Antibody substitutions against a bacterial MPN domain protein

The target is an MPN domain-containing protein from bacteria. Its binding site consists mostly of loops, with short stretches of helix and strand, and the binder is an antibody Fv.

Target sequence: MNVRIPKDGNGRIEGGLDIARIMRKILLRQNKLHRKKEYFWTIGLSVKNDIEYIELLTIGVLNKNNVDPVEVFNFTVAKKCKRIILCHNHPSGDTTPSLPDKHITQKIKKGAEVLNIELLDHLIICEGKEFSSFAALKLL

Starting design: VH: QVQLVQSGAEVKKPGASVKVSCKAFGYTFTHYTIHWVRQAPGQGLEWVGWIVALIGKTNYAQKFQGRVTMTRDTSISTAYMELSRLRSDDTAVYYCARWNDIFNYLDIWGQGTMVTVSS VL: DIQMTQSPSSVSASVGDRVTIACRASESVDYYMNWYQQRPGKAPQLLIYATTLLKSGVPSRFSGSGSGTDFTLTINSLQPEDFATYYCQQSYSDESTFGGGTKLEIK

Here is the predicted structure of the unmutated complex.
């Protein structure tokens, strides 16, 4: 599902904080009950590192076996983007990557390599200011 | 307001050690990797290594392996670089810099710390 | 590690001139090439990342090009504040490396 990019998110992206800030705004559009769910997004970047699209892929409990790489890359291929960022939230506020998060990330990274698409990062956000970056943690 | 502030200049004798500090202001220290880069007088930039602020993982350039130790204290948002068994050719300005992990560049630099090694 | 060869080592030029600086990597770094400016007595500052993208606040007279192993920085219409030393950096590998630098001098 295509997500409307917030107005102040149409500038050049220069770092993980910029993405995390934008995605936190999108998360906070949800009411308090819905923010207790896990959302999984893909963010496609243009060659100029502008956000080309934000796509919501899943809502609720991530199934450890159910993230389909075809769905992850479908919009990326259609929009001819060569760079993507993954993002999901932890309702608990603890942004530490879980083992399922690591497995999903490695699976998507392998798919990206085959398609010549660059997986730049996987961000974990929450309602607070905290976020974590797979790239910054050297987990990518 | 985002900045990195380094400790002051040091004068050391050969064989000694030096520990340079780098304190972060205006951003969340644990969200980034800190790189260390040195520059001998009249010379170019030389990458020394990096430390992941959150978890303390390090990577050092091969020529410094065994002589450099990078640490951090997250409670005071400070990174450290210690270089041991100093030689005269370690005389340089030592910079810390914040790494942008998504786009892979050094975006904020400390002011530099001059380390002079002389007998 | 990846060796970075930067040329020329120095350039003398006048205000208004166009200057081109080259950087060659010993193996492909794809588009992971950055350019930094260092004024005397100051820390380096990022100009260009990902080969061609200007950092916020960098004047448009700076441009970058290249791919793989061969990269250039171009400064159109030099200004007095542009007299500095310029460094390329590959950020492809975990052990980042810099070029030897190009000193840009007036006259």
């Amino acid at each position: 599902m295509n997500v409307r990019i917030p107005k102040d998110g149409n500038g050049r992206i220069e770092g993980g904080l910029d993405i995390a800030r934008i995605m936190r705004k999108i998360l906070l559009r949800q009411n308090k009950l819905h923010r207790k769910k896990e959302y999984f997004w893909t963010i496609g970047l243009s060659v100029k590192n502008d956000i080309e699209y934000i796509e919501l892929l899943t809502i609720g409990v991530l199934n450890k076996n159910n993230v389909d790489p075809v769905e992850v890359f479908n919009f990326t291929v259609a929009k001819k983007c060569k760079r993507i960022i993954l993002c999901h939230n932890h309702p608990s506020g603890d942004t530490t990557p879980s083992l399922p998060d690591k497995h999903i990330t490695q699976k998507i990274k392998k798919g990206a390599e085959v398609l010549n698409i660059e997986l730049l990062d996987h961000l974990i956000i929450c309602e607070g200011k905290e976020f974590s970056s797979f790239a910054a943690l050297k987990l990518l | 307001q985002v900045q990195l502030v380094q400790s002051g200049a040091e004068v050391k004798k050969p064989g000694a050690s030096v520990k340079v500090s780098c304190k972060a202001f205006g951003y969340t220290f644990t969200h980034y990797t800190i790189h260390w880069v040195r520059q001998a007088p009249g010379q170019g930039l030389e990458w020394v290594g990096w430390i992941v602020a959150l978890i303390g993982k390090t990577n050092y350039a091969q020529k410094f392996q065994g002589r450099v130790t990078m640490t951090r204290d997250t409670s005071i948002s400070t990174a450290y670089m210690e270089l041991s068994r100093l030689r005269s050719d370690d005389t340089a300005v030592y910079y810390c810099a914040r790494w942008n992990d998504i786009f892979n560049y050094l975006d904020i630099w400390g002011q530099g710390t001059m380390v002079t090694v002389s007998s | 590690d990846i060796q970075m060869t930067q040329s020329p080592s120095s350039v003398s030029a006048s205000v208004g001139d166009r200057v081109t600086i080259a950087c060659r990597a010993s193996e492909s770094v794809d588009y992971y090439m950055n350019w930094y400016q260092q004024r005397p007595g100051k820390a380096p500052q990022l100009l260009i990342y990902a080969t061609t993208l200007l950092k916020s606040g960098v004047p448009s007279r700076f441009s970058g090009s290249g791919s793989g192993t061969d990269f250039t920085l171009t400064i159109n219409s030099l200004q007095p504040e542009d007299f500095a030393t310029y460094y390329c950096q590959q950020s492809y590998s975990d052990e980042s490396t810099f070029g030897g630098g190009t000193k840009l001098e007036i006259k």

All structures and outcomes here are computed predictions, not laboratory measurements. Binder residues are marked VH or VL and numbered sequentially along each chain; unmarked residues belong to the target.

At the start, VH Ile102 and VH Phe103 in CDR-H3 cover a largely hydrophobic patch around target Leu120, while CDR-H2 rests against Leu137 and Lys138. The VL loops make polar contacts with target Glu14 and Glu118. Each trial modifies the current lead, the best design so far.

Trial 1. Which way does predicted affinity move with VH phenylalanine 103 to tyrosine plus VL serine 56 to arginine?

Result: Downward. In the lead, VH Phe103 lies against target Ile13, Glu14, Leu45, Asn49 and Leu120, and VL Ser56 hydrogen-bonds to Glu14. Neither replacement can be placed reliably. A hydroxyl may be unwelcome among the leucines, but either substitution could be responsible.

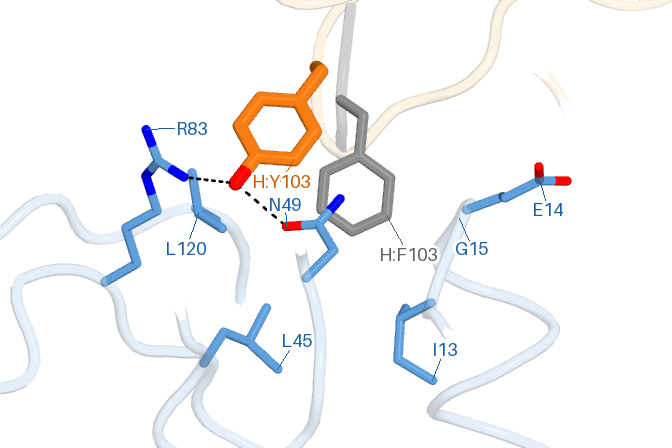
VH phenylalanine 103 (gray) to tyrosine (orange), with target residues including Ile13, Leu45 and Leu120 in blue. In every panel, a dashed line is a polar contact in that particular model; the text goes by what most predictions agree on, which may be fewer bonds.

Trial 2. How does VH isoleucine 55 to phenylalanine stack up against the current lead?

Result: Ahead on predicted binding, so it becomes the lead. The ring contacts target Leu139, where isoleucine touched Leu137, and VH Val52 takes up Leu137. VH Thr28 gains a hydrogen bond to Glu130 and VH Thr33 one to the Ala136 backbone, although the losses include the VH Asp101 salt bridge to Lys138. The larger side chain may help CDR-H2 cover both leucines.

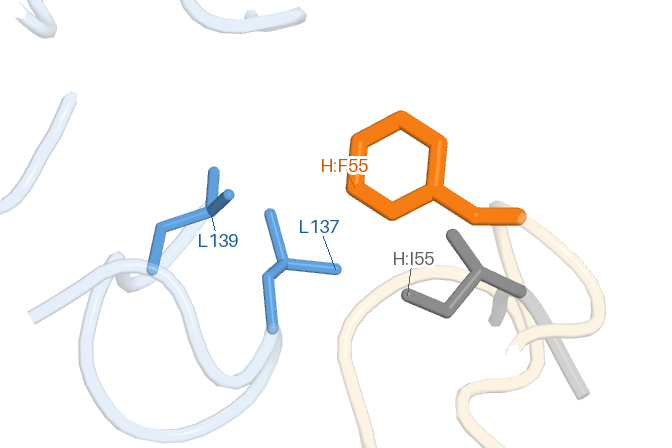
VH isoleucine 55 to phenylalanine, with target Leu137 and Leu139.

Trial 3. Is VL tyrosine 31 to asparagine an upgrade?

Result: No, a large predicted downgrade. Tyrosine hydrogen-bonds to target Glu118 from CDR-L1. Asparagine may be too short to reach that carboxylate, though its modelled position is uncertain.

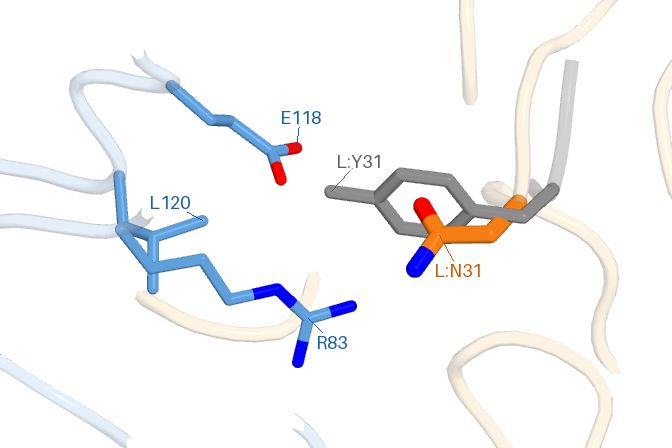
VL tyrosine 31 to asparagine, with target Arg83, Glu118 and Leu120.

Trial 4. Does VH histidine 31 to threonine compromise binding?

Result: No, it greatly strengthens predicted binding and is carried forward. Both residues hydrogen-bond to the target Phe131 backbone from CDR-H1. Histidine leans on the flanking Glu130 and Ser132, whereas threonine sits against Phe131 itself, suggesting a closer fit for the smaller side chain. VH Asp101 also gains a hydrogen bond to Ser133.

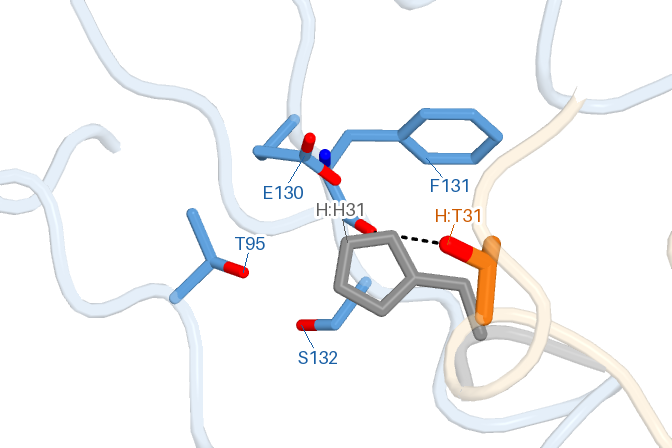
VH histidine 31 to threonine, with target Glu130, Phe131 and Ser132.

Trial 5. Which way does predicted affinity move with VH leucine 54 to lysine plus VH isoleucine 102 to glutamine?

Result: Upward, and both join the lead. Lysine keeps the contact with target Leu137 and adds a hydrogen bond to Thr96. Glutamine trades hydrophobic contacts with Ile85 and Leu120 for hydrogen bonds to Asp121, Ser133 and the Gly16 backbone. VH Phe103 gains Ile13, Gly15 and Leu45, and VH Asp101 no longer crowds the like-charged Asp121, though VH Phe55 leaves Leu139. The amide plausibly suits this polar edge of the patch, but neither substitution can be credited alone.

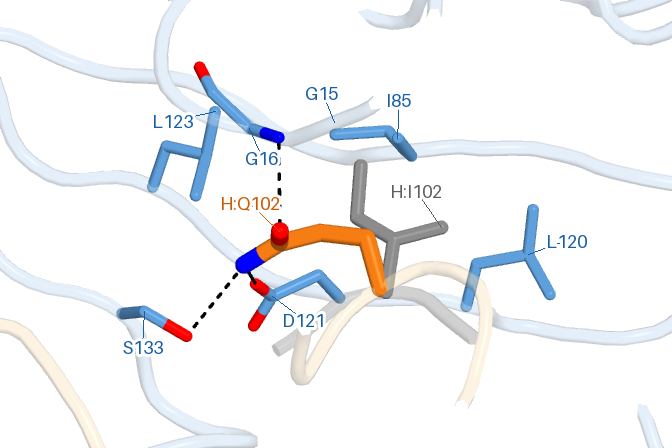
VH isoleucine 102 to glutamine, with target Gly16, Asp121 and Ser133.

Trial 6. How does VH glutamine 102 to phenylalanine compare with the current lead?

Result: Far behind on predicted binding. Glutamine's hydrogen bonds vanish, and the new ring occupies the surface around target Ile13, Leu45 and Leu120. VH Phe103 loses Ile13, Glu14 and Gly15, so in this variant the neighboring rings appear to compete.

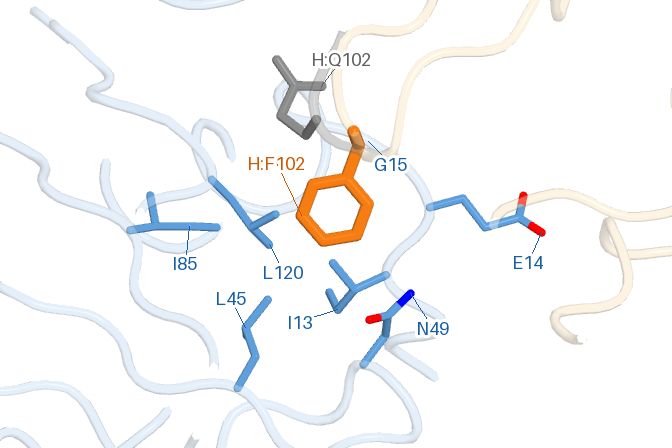
VH glutamine 102 to phenylalanine, with target Ile13, Leu45, Ile85 and Leu120.

Trial 7. Is VH glutamine 102 to histidine an upgrade?

Result: No, a predicted downgrade. Histidine preserves the hydrogen bonds to target Gly16 and Asp121 but lacks the one to Ser133, and VH Phe103 again loses Ile13 through Gly15. A polar ring seems to replace the flexible amide only in part.

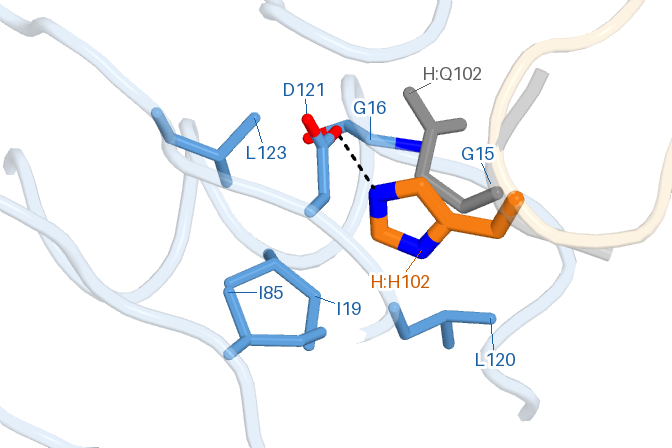
VH glutamine 102 to histidine, with target Gly16, Leu120 and Asp121.

Trial 8. Does VH threonine 33 to proline compromise binding?

Result: Yes, predicted binding weakens. Proline touches target Ala136 but cannot donate the hydrogen bond that threonine makes to its backbone. In this variant, that loss and the separation of VH Phe103 from Leu120 may outweigh a regained salt bridge between VH Asp101 and Lys138.

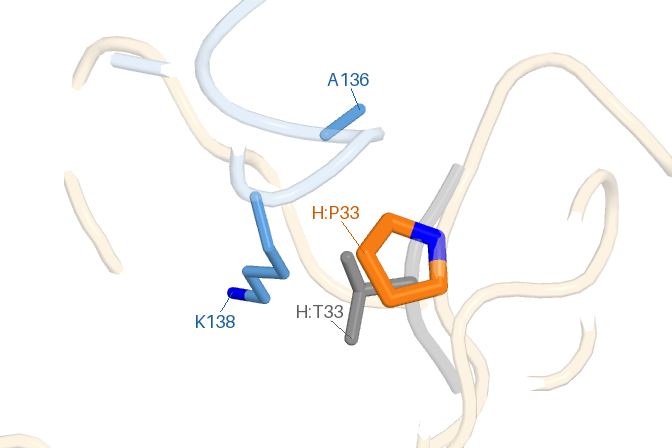
VH threonine 33 to proline, with target Ala136 and Lys138.

Trial 9. Which way does predicted affinity move with VH aspartate 101 to arginine?

Result: Sharply downward. Aspartate fits against target Ala135 and Ala136 in a helix. A long, positive side chain may be too bulky there or be repelled by Lys138, but arginine has no dependable modelled position to support either idea.

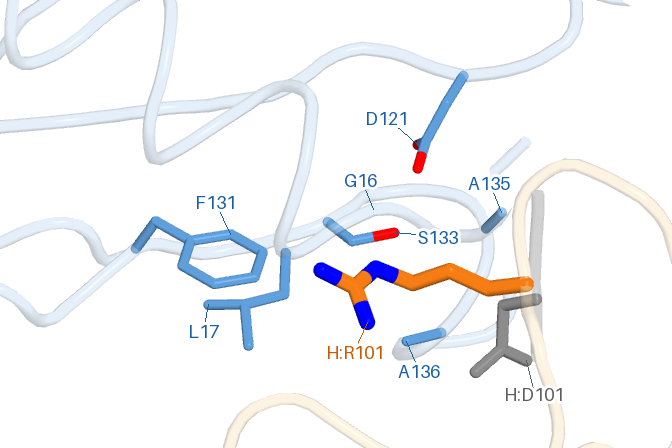
VH aspartate 101 to arginine, with target Asp121, Ala135 and Ala136.

Trial 10. How does VH glutamine 102 to phenylalanine plus VL tyrosine 32 to lysine stack up against the current lead?

Result: Far behind on predicted binding. Lysine replaces tyrosine's hydrogen bond to target Glu118 with a salt bridge. Phenylalanine reaches Ile19, Ile85 and Leu120 but forfeits glutamine's hydrogen bonds, while VH Phe103 loses Gly15, Leu45 and Leu120. Trial 6 suggests that the phenylalanine is enough to explain the drop.

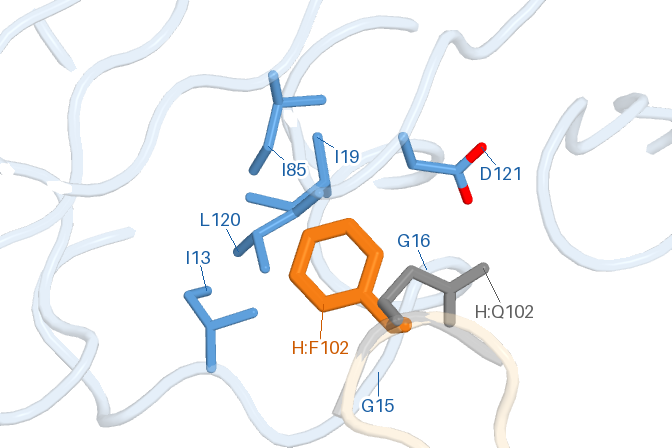
VH glutamine 102 to phenylalanine, with target Ile19, Ile85 and Leu120.

Trial 11. Is VL leucine 53 to glutamine an upgrade?

Result: No, more of a sidegrade in predicted binding, and the lead stands. Both side chains rest against target Lys48 from CDR-L2, so this contact apparently does not require a hydrophobic residue.

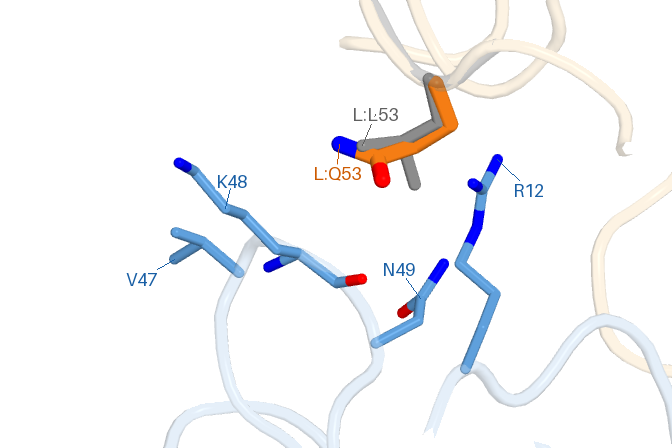
VL leucine 53 to glutamine, with target Val47, Lys48 and Asn49.

Trial 12. Does VH threonine 33 to proline plus VH glutamine 102 to phenylalanine compromise binding?

Result: No, predicted binding is about the same, and the lead is unchanged. Proline touches target Ala136 and phenylalanine lies against Ile85 and Leu120, without the hydrogen bonds of the residues they replace. VH Asp101 gains a hydrogen bond to the Gly16 backbone, which may compensate in part. Each substitution hurts alone, and the contacts do not fully explain why the pair is tolerated.

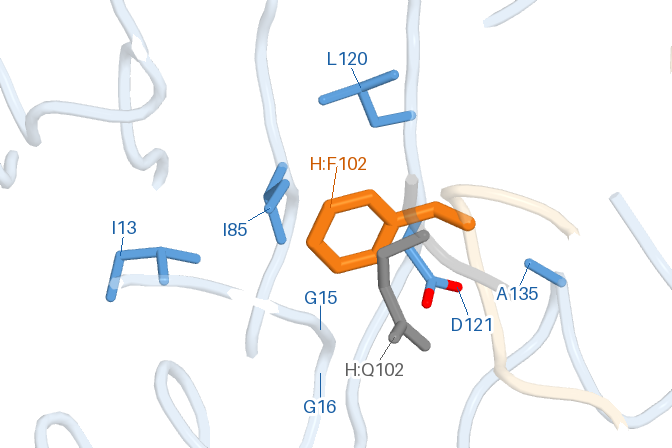
VH glutamine 102 to phenylalanine, with target Gly16, Ile85, Leu120 and Asp121.

Trial 13. Which way does predicted affinity move with VH threonine 33 to asparagine?

Result: It stays roughly put, so threonine remains. Asparagine keeps the hydrogen bond to the target Ala136 backbone and probably fills the same role. VH Asp101 regains its salt bridge to Lys138, while VH Val52 loses Leu137.

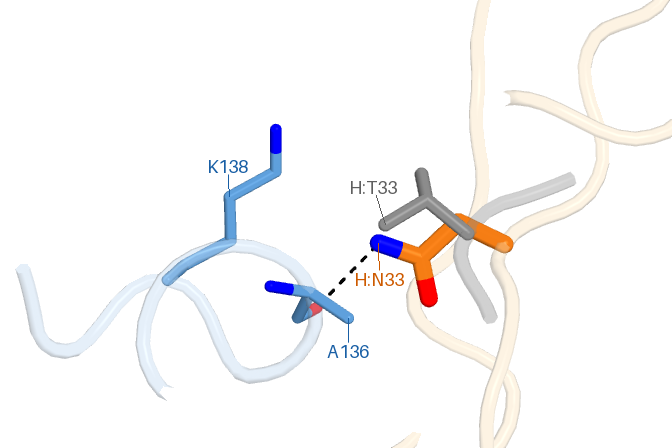
VH threonine 33 to asparagine, with target Ala136 and Lys138.

Trial 14. How does VL tyrosine 32 to lysine alone compare with the current lead?

Result: Ahead on predicted binding, and it is kept. The hydrogen bond to target Glu118 becomes a salt bridge with no other contact changing, so charge pairing is the likely cause. In trial 10, the accompanying phenylalanine apparently masks this benefit.

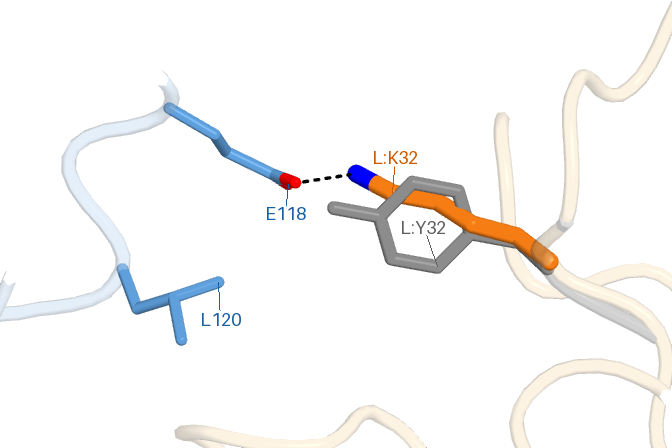
VL tyrosine 32 to lysine, with target Glu118 and Leu120.

Trial 15. Is VL leucine 53 to serine an upgrade?

Result: No, a predicted sidegrade, and leucine stays. The short serine only grazes target Lys48, while VL Tyr49 gains a hydrogen bond to the Ile13 backbone. Either leucine's contact with Lys48 matters little or the new bond offsets its loss.

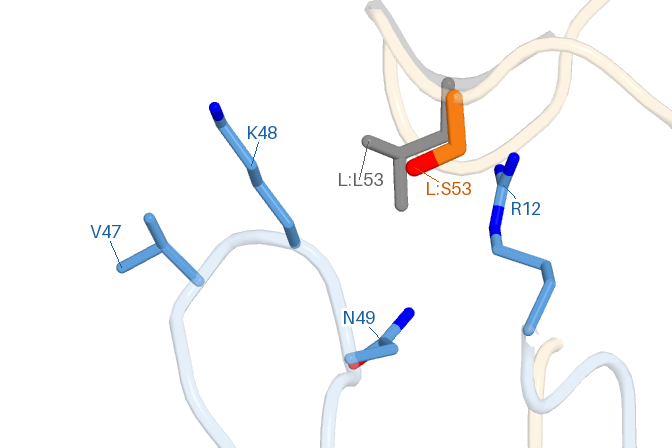
VL leucine 53 to serine, with target Val47, Lys48 and Asn49.

Trial 16. Does VL leucine 54 to isoleucine compromise binding?

Result: No, predicted binding is essentially unchanged, and the lead stands. Both residues hydrogen-bond to target Arg12 through their own backbone, which probably makes the side-chain swap unimportant.

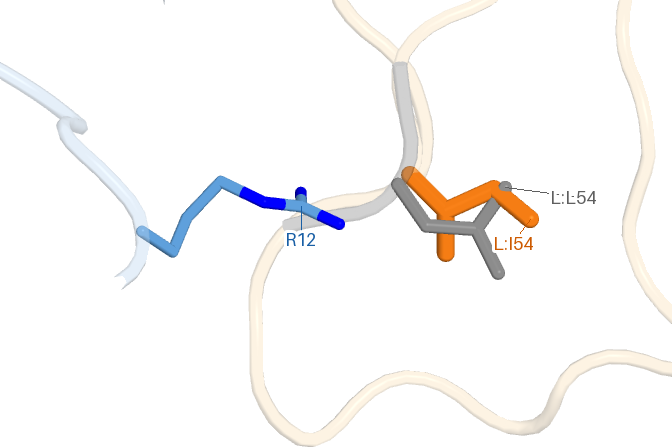
VL leucine 54 to isoleucine, with target Arg12.

The best design overall comes from trial 14 and is predicted to bind far better than the start, with a confidently modelled interface. It carries VH Thr31, VH Lys54, VH Phe55, VH Gln102 and VL Lys32.

Final design: VH: QVQLVQSGAEVKKPGASVKVSCKAFGYTFTTYTIHWVRQAPGQGLEWVGWIVAKFGKTNYAQKFQGRVTMTRDTSISTAYMELSRLRSDDTAVYYCARWNDQFNYLDIWGQGTMVTVSS VL: DIQMTQSPSSVSASVGDRVTIACRASESVDYKMNWYQQRPGKAPQLLIYATTLLKSGVPSRFSGSGSGTDFTLTINSLQPEDFATYYCQQSYSDESTFGGGTKLEIK

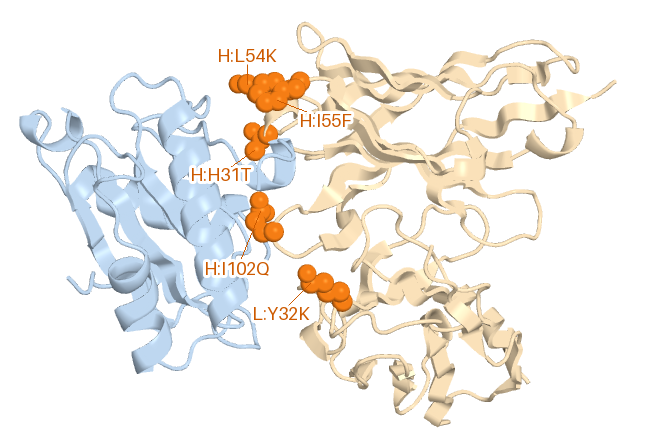
The final complex, with the target pale blue, the binder pale orange and the substituted side chains as orange spheres.

The predictions favor a CDR-H3 that combines polar and hydrophobic contacts: VH Gln102 bonding to target Gly16, Asp121 and Ser133, VH Phe103 covering Ile13, Leu45 and Leu120, and compact VH Asp101 beside Ala135 and Ala136. Around it, they favor small hydrogen-bonding side chains at VH 31 and VH 33, and an aromatic at VH 55 near Leu137. Target Glu118 is best matched by VL Tyr31 with a positive charge at VL 32, while VL Lys55 and VL Ser56 engage Glu14. VL 53 and VL 54 tolerate the substitutions tried.

The predictions disfavor asparagine at VL 31, arginine at VH 101, and VH Tyr103 combined with VL Arg56. They also disfavor a ring at VH 102 or proline at VH 33 introduced alone, although phenylalanine and proline together come out about level.